# Side-chain swaps in a nanobody against a DUF4258 protein

The target was a DUF4258 domain-containing protein from Chloroflexota.

Target sequence: MTRYTRHARSQMALRRISEAEVEEVLRRYHTHYKDRQDNDIYVGHPGGRRVKVVVAKHSEPPLIITAAD

Starting nanobody, numbered sequentially along the chain: QVQLVESGGGPVEAGGSLRLSCAASGRTSSIVTLAWFRQAPGKEREFLSVLYWELGSTSIADSVKGRFTMSRDPAKITVYLQMNGLKPEDTAVYYCAAANDYVLDGSYSEKDFGDWGQGTQVTVSS

Predicted structure:
Amino acid sequence: MTRYTRHARSQMALRRISEAEVEEVLRRYHTHYKDRQDNDIYVGHPGGRRVKVVVAKHSEPPLIITAAD
Amino acid sequence: QVQLVESGGGPVEAGGSLRLSCAASGRTSSIVTLAWFRQAPGKEREFLSVLYWELGSTSIADSVKGRFTMSRDPAKITVYLQMNGLKPEDTAVYYCAAANDYVLDGSYSEKDFGDWGQGTQVTVSS
């Protein structure tokens, strides 16, 4: 089950990104790469807009650090 | 506002070690990312390391990897920079910086951070 940091929830509320949209990005991303802290970045278009999701490295279940549009 | 105060700088011989501290006060609940930079005379500020506060994860610039380590005290909003194997080239003013966001896709430039300390001088003699 996907987990969310406090910062992730704050950013999702600010940008109106739902948990369902984040989960869609994790299932149906078109871009995946690692950032400089070795966290995973996934980019997708749930509902037709770009959503970028940052997932903490080595997290199981996935821990979302932030999401952005 | 966030206030950042660096300490622990000073003179040190080449090959020596120093541990810098950065204590945060004020609106510290807004801090998401903390970083260390340094600036030698006549040069631009150089990124050294970054820490994501909520998880304590870090990244170190390649130029100092293996010699410098960033850490935190989870009991208070304080971060450290452990510097080993110091060289005359490490002589600089060392700055602590804070941001209220996770730095996405960043080169960790000066522009990514909104709060800065006054700096602490490190002088490495041969």

All structures and outcomes here were predicted by computer rather than measured, so real binding may differ.

## Round 1: Y52W/L104K

The binder's Tyr52, in CDR2, rested against target Ile65, while its Leu104, in CDR3, grazed target Lys52, Val54, Thr66 and Ala68. Swapping them for tryptophan and lysine caused a large predicted loss against the starting design, which remained the baseline. The variant could not be placed reliably on the target. Extra bulk at 52 or a positive charge near target Lys52 could have been responsible.

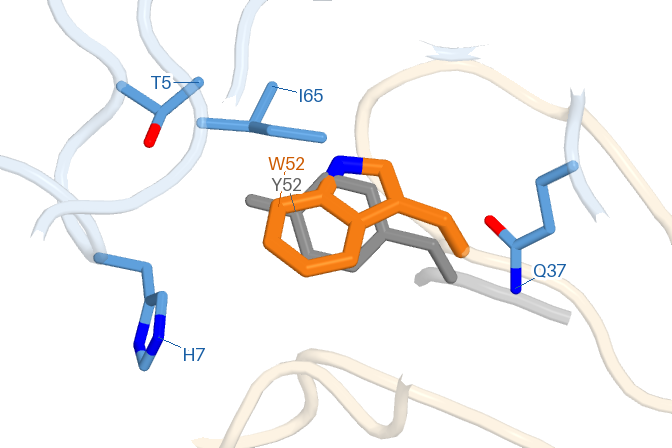
Y52W, with the old side chain in gray, the new one in orange, and target Thr5, His7, Gln37 and Ile65 in blue. These views use one predicted model apiece and draw its polar contacts as dashes; some don't hold up in repeat predictions, and the text doesn't count them.

## Round 2: Y102M

Tyr102 in CDR3 hydrogen-bonded to target Asp35 and Asn39 and lay against Val54, Ile65 and Thr66. Methionine here brought a large predicted loss. No dependable binding mode emerged, probably because methionine supplied neither the flat ring nor the hydroxyl.

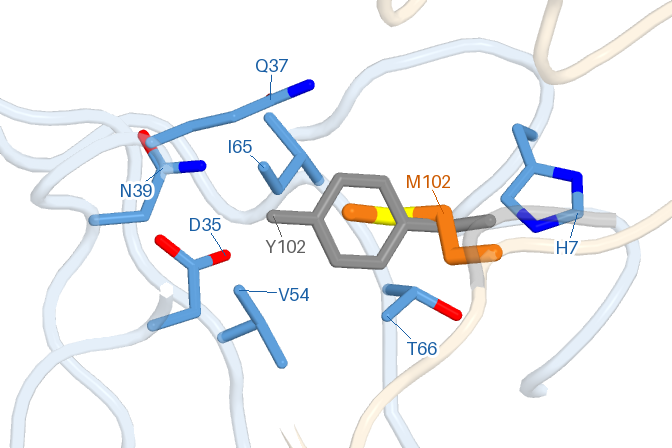
Y102M among target Asp35, Asn39, Val54, Ile65 and Thr66.

## Round 3: G106A

Alanine replaced CDR3's Gly106, which only brushed target Arg36. The predicted loss was large. Alanine kept that light contact, but the neighboring binder residue Asp105 lost its hydrogen bond to target Tyr33 and its salt bridge to target Lys52. Glycine may have allowed a backbone shape that held the aspartate in position.

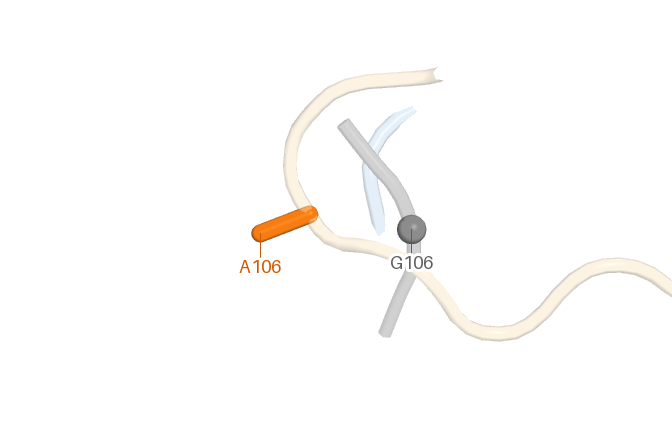
G106A, with the old binder laid onto the new pose and no target residue close enough to draw.

## Round 4: Y52K

Binder Tyr52, in contact with target Ile65, became lysine. A large predicted loss followed, with no reliable pose. A charged group was probably costly to bury beside the nonpolar isoleucine.

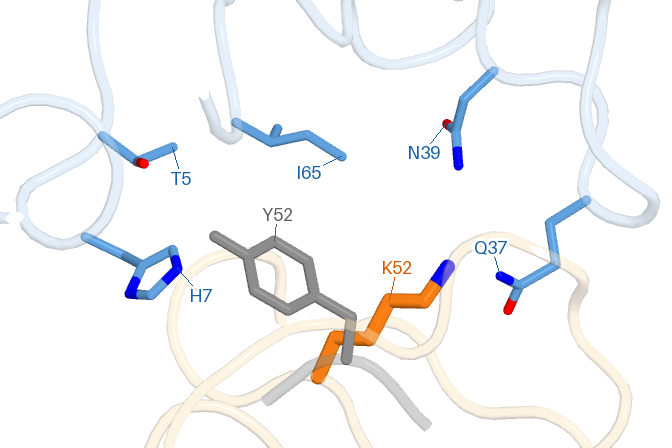
Y52K near target Thr5, His7 and Ile65.

## Round 5: L55F

Leu55 in CDR2 nestled against target Leu63 and Ile65. Phenylalanine in its place produced a large predicted loss and left the binding mode uncertain. Both side chains are hydrophobic, so the ring's size or shape was the likelier problem.

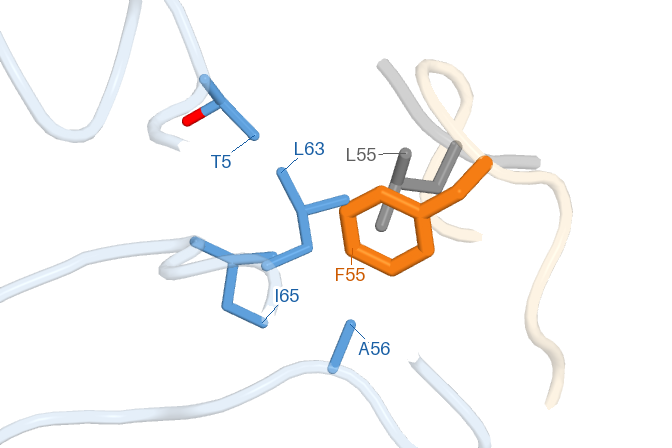
L55F beside target Thr5, Ala56, Leu63 and Ile65.

## Round 6: S59I/Y102W

Ser59 in CDR2, which hydrogen-bonded to the backbone of target Arg36 and touched Gln37, became isoleucine. Binder Tyr102, the partner of target Asp35 and Asn39, became tryptophan. Together they gave a large predicted loss and no trustworthy complex. Each swap removed a hydroxyl, and either could have been to blame.

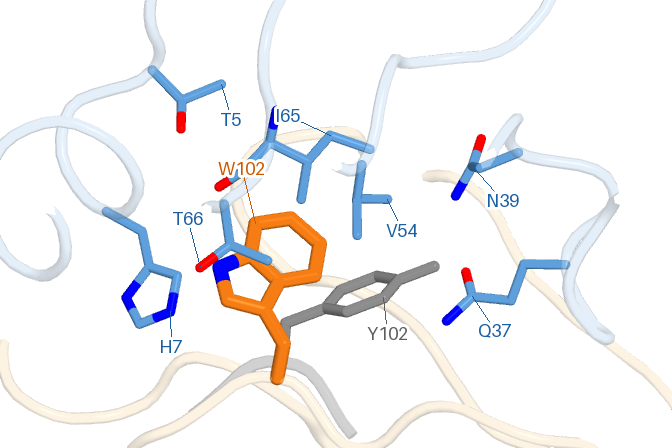
Y102W laid onto the earlier design's pose, near target Asn39, Val54, Ile65 and Thr66.

## Round 7: Y108P

Tyr108 in CDR3 leaned on target Arg36. Changing it to proline led to a large predicted loss, and the binder's placement became unclear. Proline probably removed a broad surface for the arginine to lie on, and may also have bent the loop.

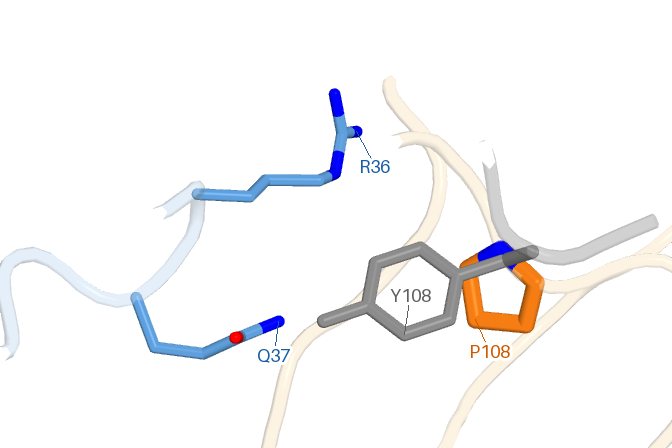
Y108P beside target Arg36 and Gln37.

## Round 8: Y102N

Asparagine replaced binder Tyr102, which spanned the target's polar Asp35 and Asn39 and nonpolar Val54 and Ile65. The result was a large predicted loss, without a credible pose. Asparagine can form hydrogen bonds, but was presumably too short and polar to serve both surfaces.

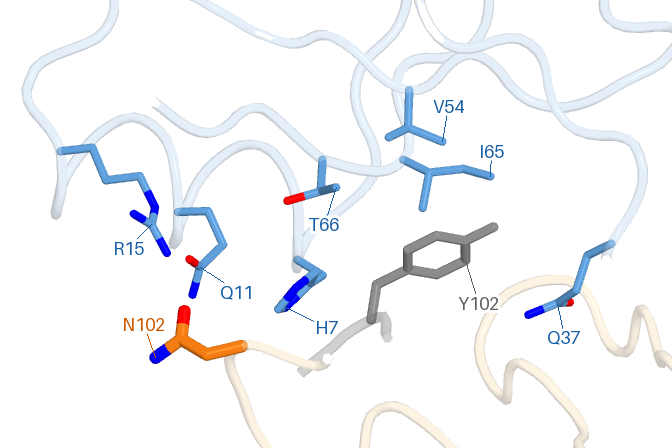
Y102N laid onto the earlier design's pose, near target His7, Gln37, Val54 and Ile65.

## Round 9: E54D

Glu54 in CDR2 lay against target Thr5 and Arg6 and hydrogen-bonded to the backbone of Arg6 and His7. Shortening it to aspartate caused a large predicted loss, leaving no well-defined complex. Those backbone groups begin a helix, where exposed amides suit a carboxylate. Since the charge was unchanged, reach probably mattered.

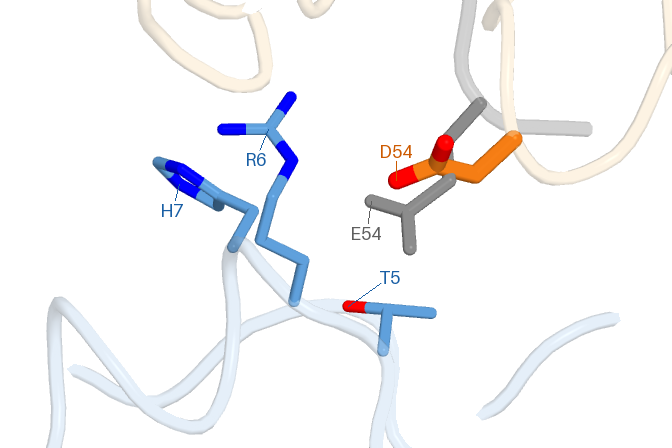
E54D beside target Thr5, Arg6 and His7.

## Round 10: A99Y

Ala99 in CDR3, which had no consistent contact with the target, became tyrosine. This gave a predicted gain, and A99Y entered the baseline. Tyr99 made no lasting target contact either, so the contacts did not explain the result. It may have supported the loop from within the binder.

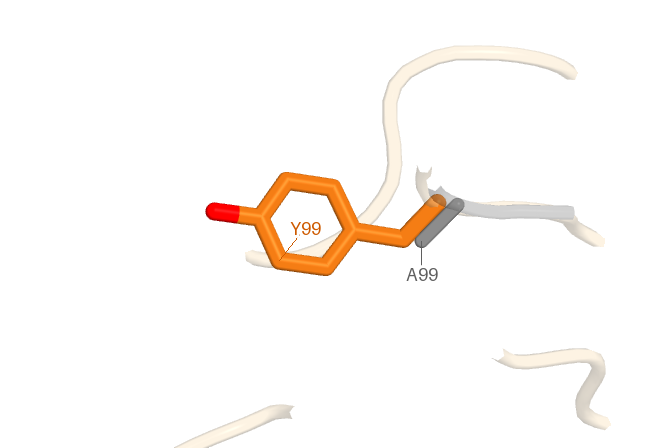
A99Y, with no target residue close enough to draw.

## Round 11: T58N

Thr58 in CDR2 also lacked a regular target partner. Swapping it for asparagine yielded a predicted gain, and the baseline now carried T58N/A99Y. The backbone of Asn58 hydrogen-bonded to target Lys57. Binder Tyr52 gained contact with target Thr5 and a hydrogen bond to the backbone of Ile65, while binder Leu55 traded target Ile65 for Thr5. This suggested a resettling of CDR2 rather than a direct grip by the new side chain.

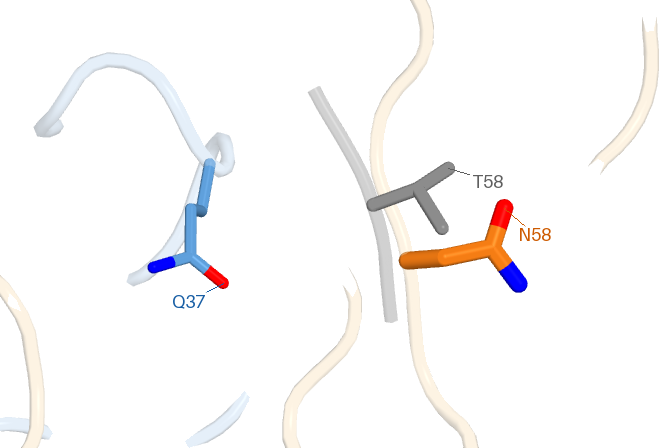
T58N near target Gln37.

## Round 12: L55V/S59R

Binder Leu55, now against target Thr5 and Leu63, became valine, and binder Ser59, bonded to the backbone of target Arg36, became arginine. The pair registered a predicted loss. Valine only skimmed the target, and Arg59 pressed against the like-charged Arg36. Despite some new contacts elsewhere, binder Asn58 and Asp105 lost their hydrogen bonds to target Lys57 and Tyr33, respectively. Shorter reach, charge repulsion or both may have contributed.

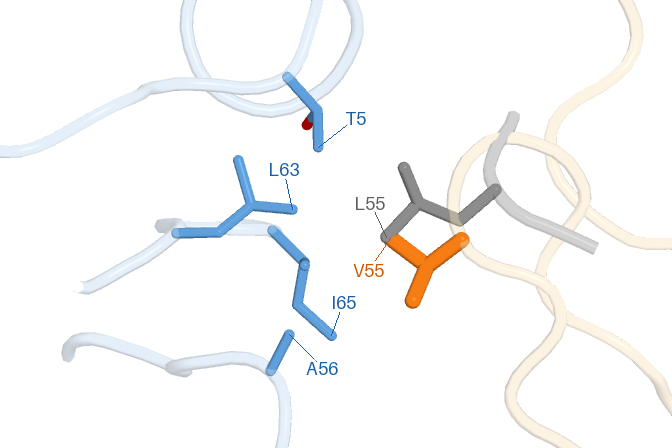
L55V near target Thr5, Ala56, Leu63 and Ile65.

## Round 13: L104A

Binder Leu104, which in this baseline rested on target Lys52, was trimmed to alanine. A large predicted loss resulted. Ala104 touched target Ile41 instead, and CDR2's contacts shifted, with Val50 leaving target Gln37 and Tyr52 losing its bond to the backbone of target Ile65. Leucine's bulk may have helped seat the whole binder.

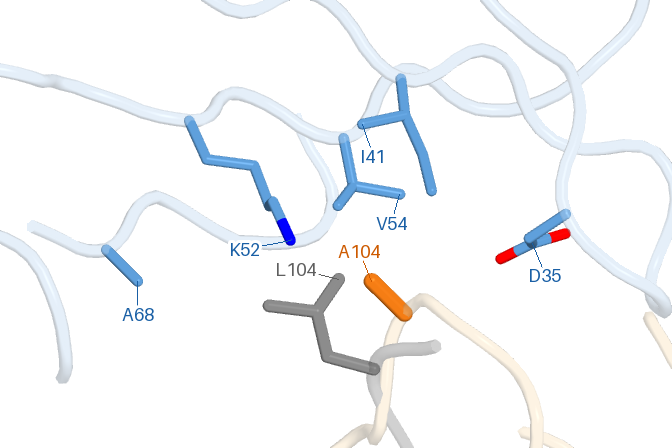
L104A among target Ile41, Lys52, Val54 and Ala68.

## Round 14: L55H

Histidine replaced binder Leu55 at its contact with target Thr5 and Leu63. The outcome was a predicted loss. His55 kept Leu63 and exchanged Thr5 for target Ala56. Its flat, polar ring probably matched this largely nonpolar patch less well than leucine did.

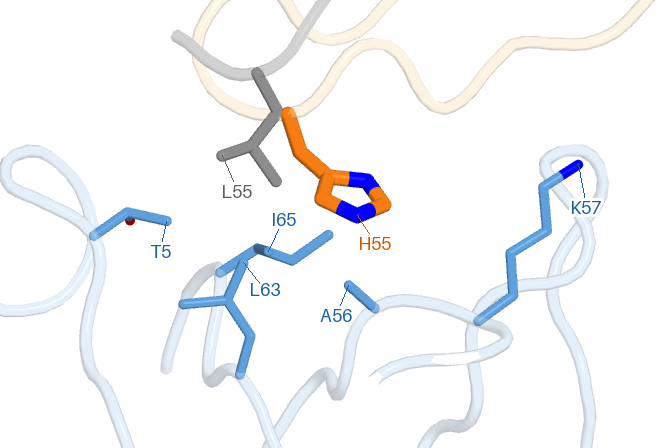
L55H beside target Thr5, Ala56, Leu63 and Ile65.

## Round 15: Y102H

Binder Tyr102 retained its original contacts and now also touched target Gln37. With histidine there, the design suffered a large predicted loss and had no reliable placement. The smaller ring apparently could not both cover the nonpolar surface and reach target Asp35 and Asn39.

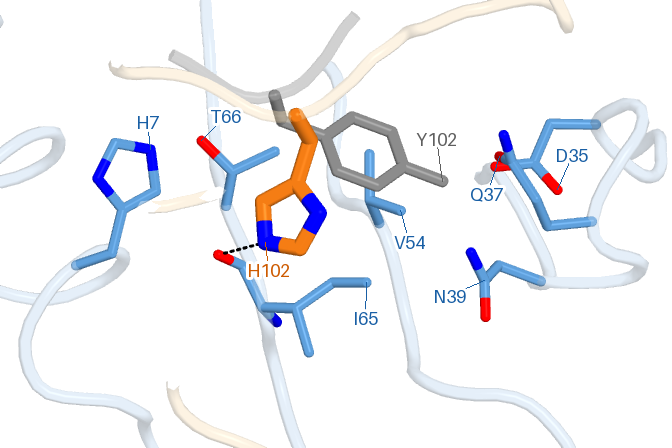
Y102H among target Asp35, Gln37, Asn39, Val54 and Ile65.

## Round 16: S107P

Ser107 in CDR3 hydrogen-bonded through its backbone to target Arg36. Proline at this position meant a predicted loss. The bond gave way to a glancing contact, and binder Leu104 came off target Lys52. Proline's missing amide hydrogen or its restricted backbone could account for this.

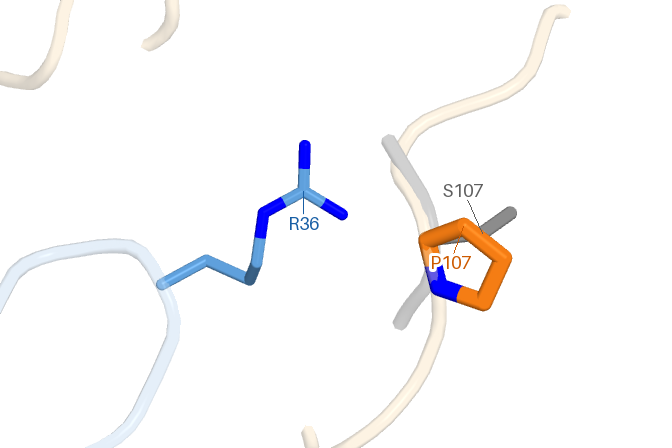
S107P beside target Arg36.

## Round 17: Y52L/Y108F

In the baseline, binder Tyr52 touched target Thr5, His7 and Ile65, hydrogen-bonding to Thr5 and the Ile65 backbone. Binder Tyr108 lay against target Arg36 and Gln37 and hydrogen-bonded to the latter. Swapping them for leucine and phenylalanine produced a predicted gain, and both were kept.

Leu52 still met target Ile65, Phe108 still covered target Arg36 and Gln37, and binder Leu55 returned from target Thr5 to Ile65. The tyrosines' hydrogen bonds therefore seemed dispensable as long as nonpolar contact remained, although neither swap could be credited alone.

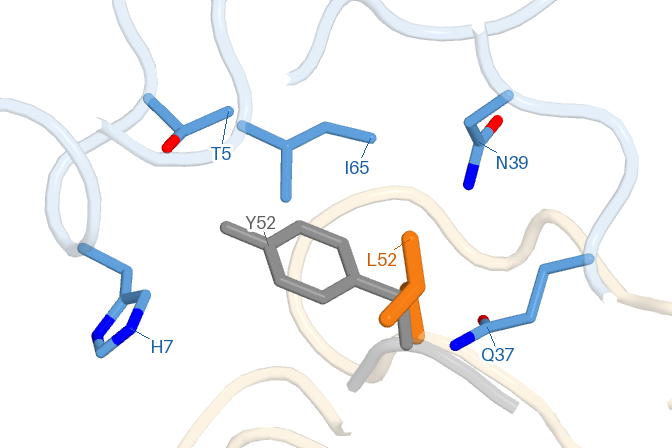
Y52L near target Thr5, His7 and Ile65.

## The final design: Y52L/T58N/A99Y/Y108F

The design from round 17 was the best overall, a large predicted gain over the start, with a confidently modelled interface.

Final sequence: QVQLVESGGGPVEAGGSLRLSCAASGRTSSIVTLAWFRQAPGKEREFLSVLLWELGSNSIADSVKGRFTMSRDPAKITVYLQMNGLKPEDTAVYYCAAYNDYVLDGSFSEKDFGDWGQGTQVTVSS

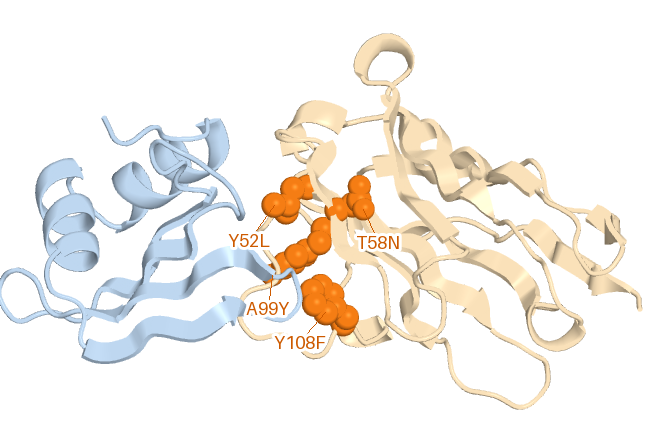
The final complex, with the target in pale blue, the binder in pale orange and the side chains that differ from the start as orange spheres.

## What the predictions favored

In CDR3, the predictions favored tyrosine at 102, with its ring on the target's strands and its hydroxyl within reach of target Asp35 and Asn39. They also favored leucine at 104, glycine at 106, an aromatic ring at 108 against target Arg36, and, for unclear reasons, tyrosine at 99. Binder Asp101 bonded to target His7 and binder Asp105 to target Tyr33 and Lys52, though neither aspartate was varied.

In CDR2, they favored glutamate at 54 to reach the start of the target's helix, leucine at 55 for target Leu63 and Ile65, and asparagine at 58. Leucine suited position 52, at least alongside Phe108.

The swaps to avoid in the binder were replacing Tyr102, shortening Glu54 or Leu104, enlarging Gly106, and placing lysine at 52, a ring at 55, or proline at 107 or 108. Positive charges near target Arg36 or Lys52 also looked unfavorable, but were tried only together with other swaps.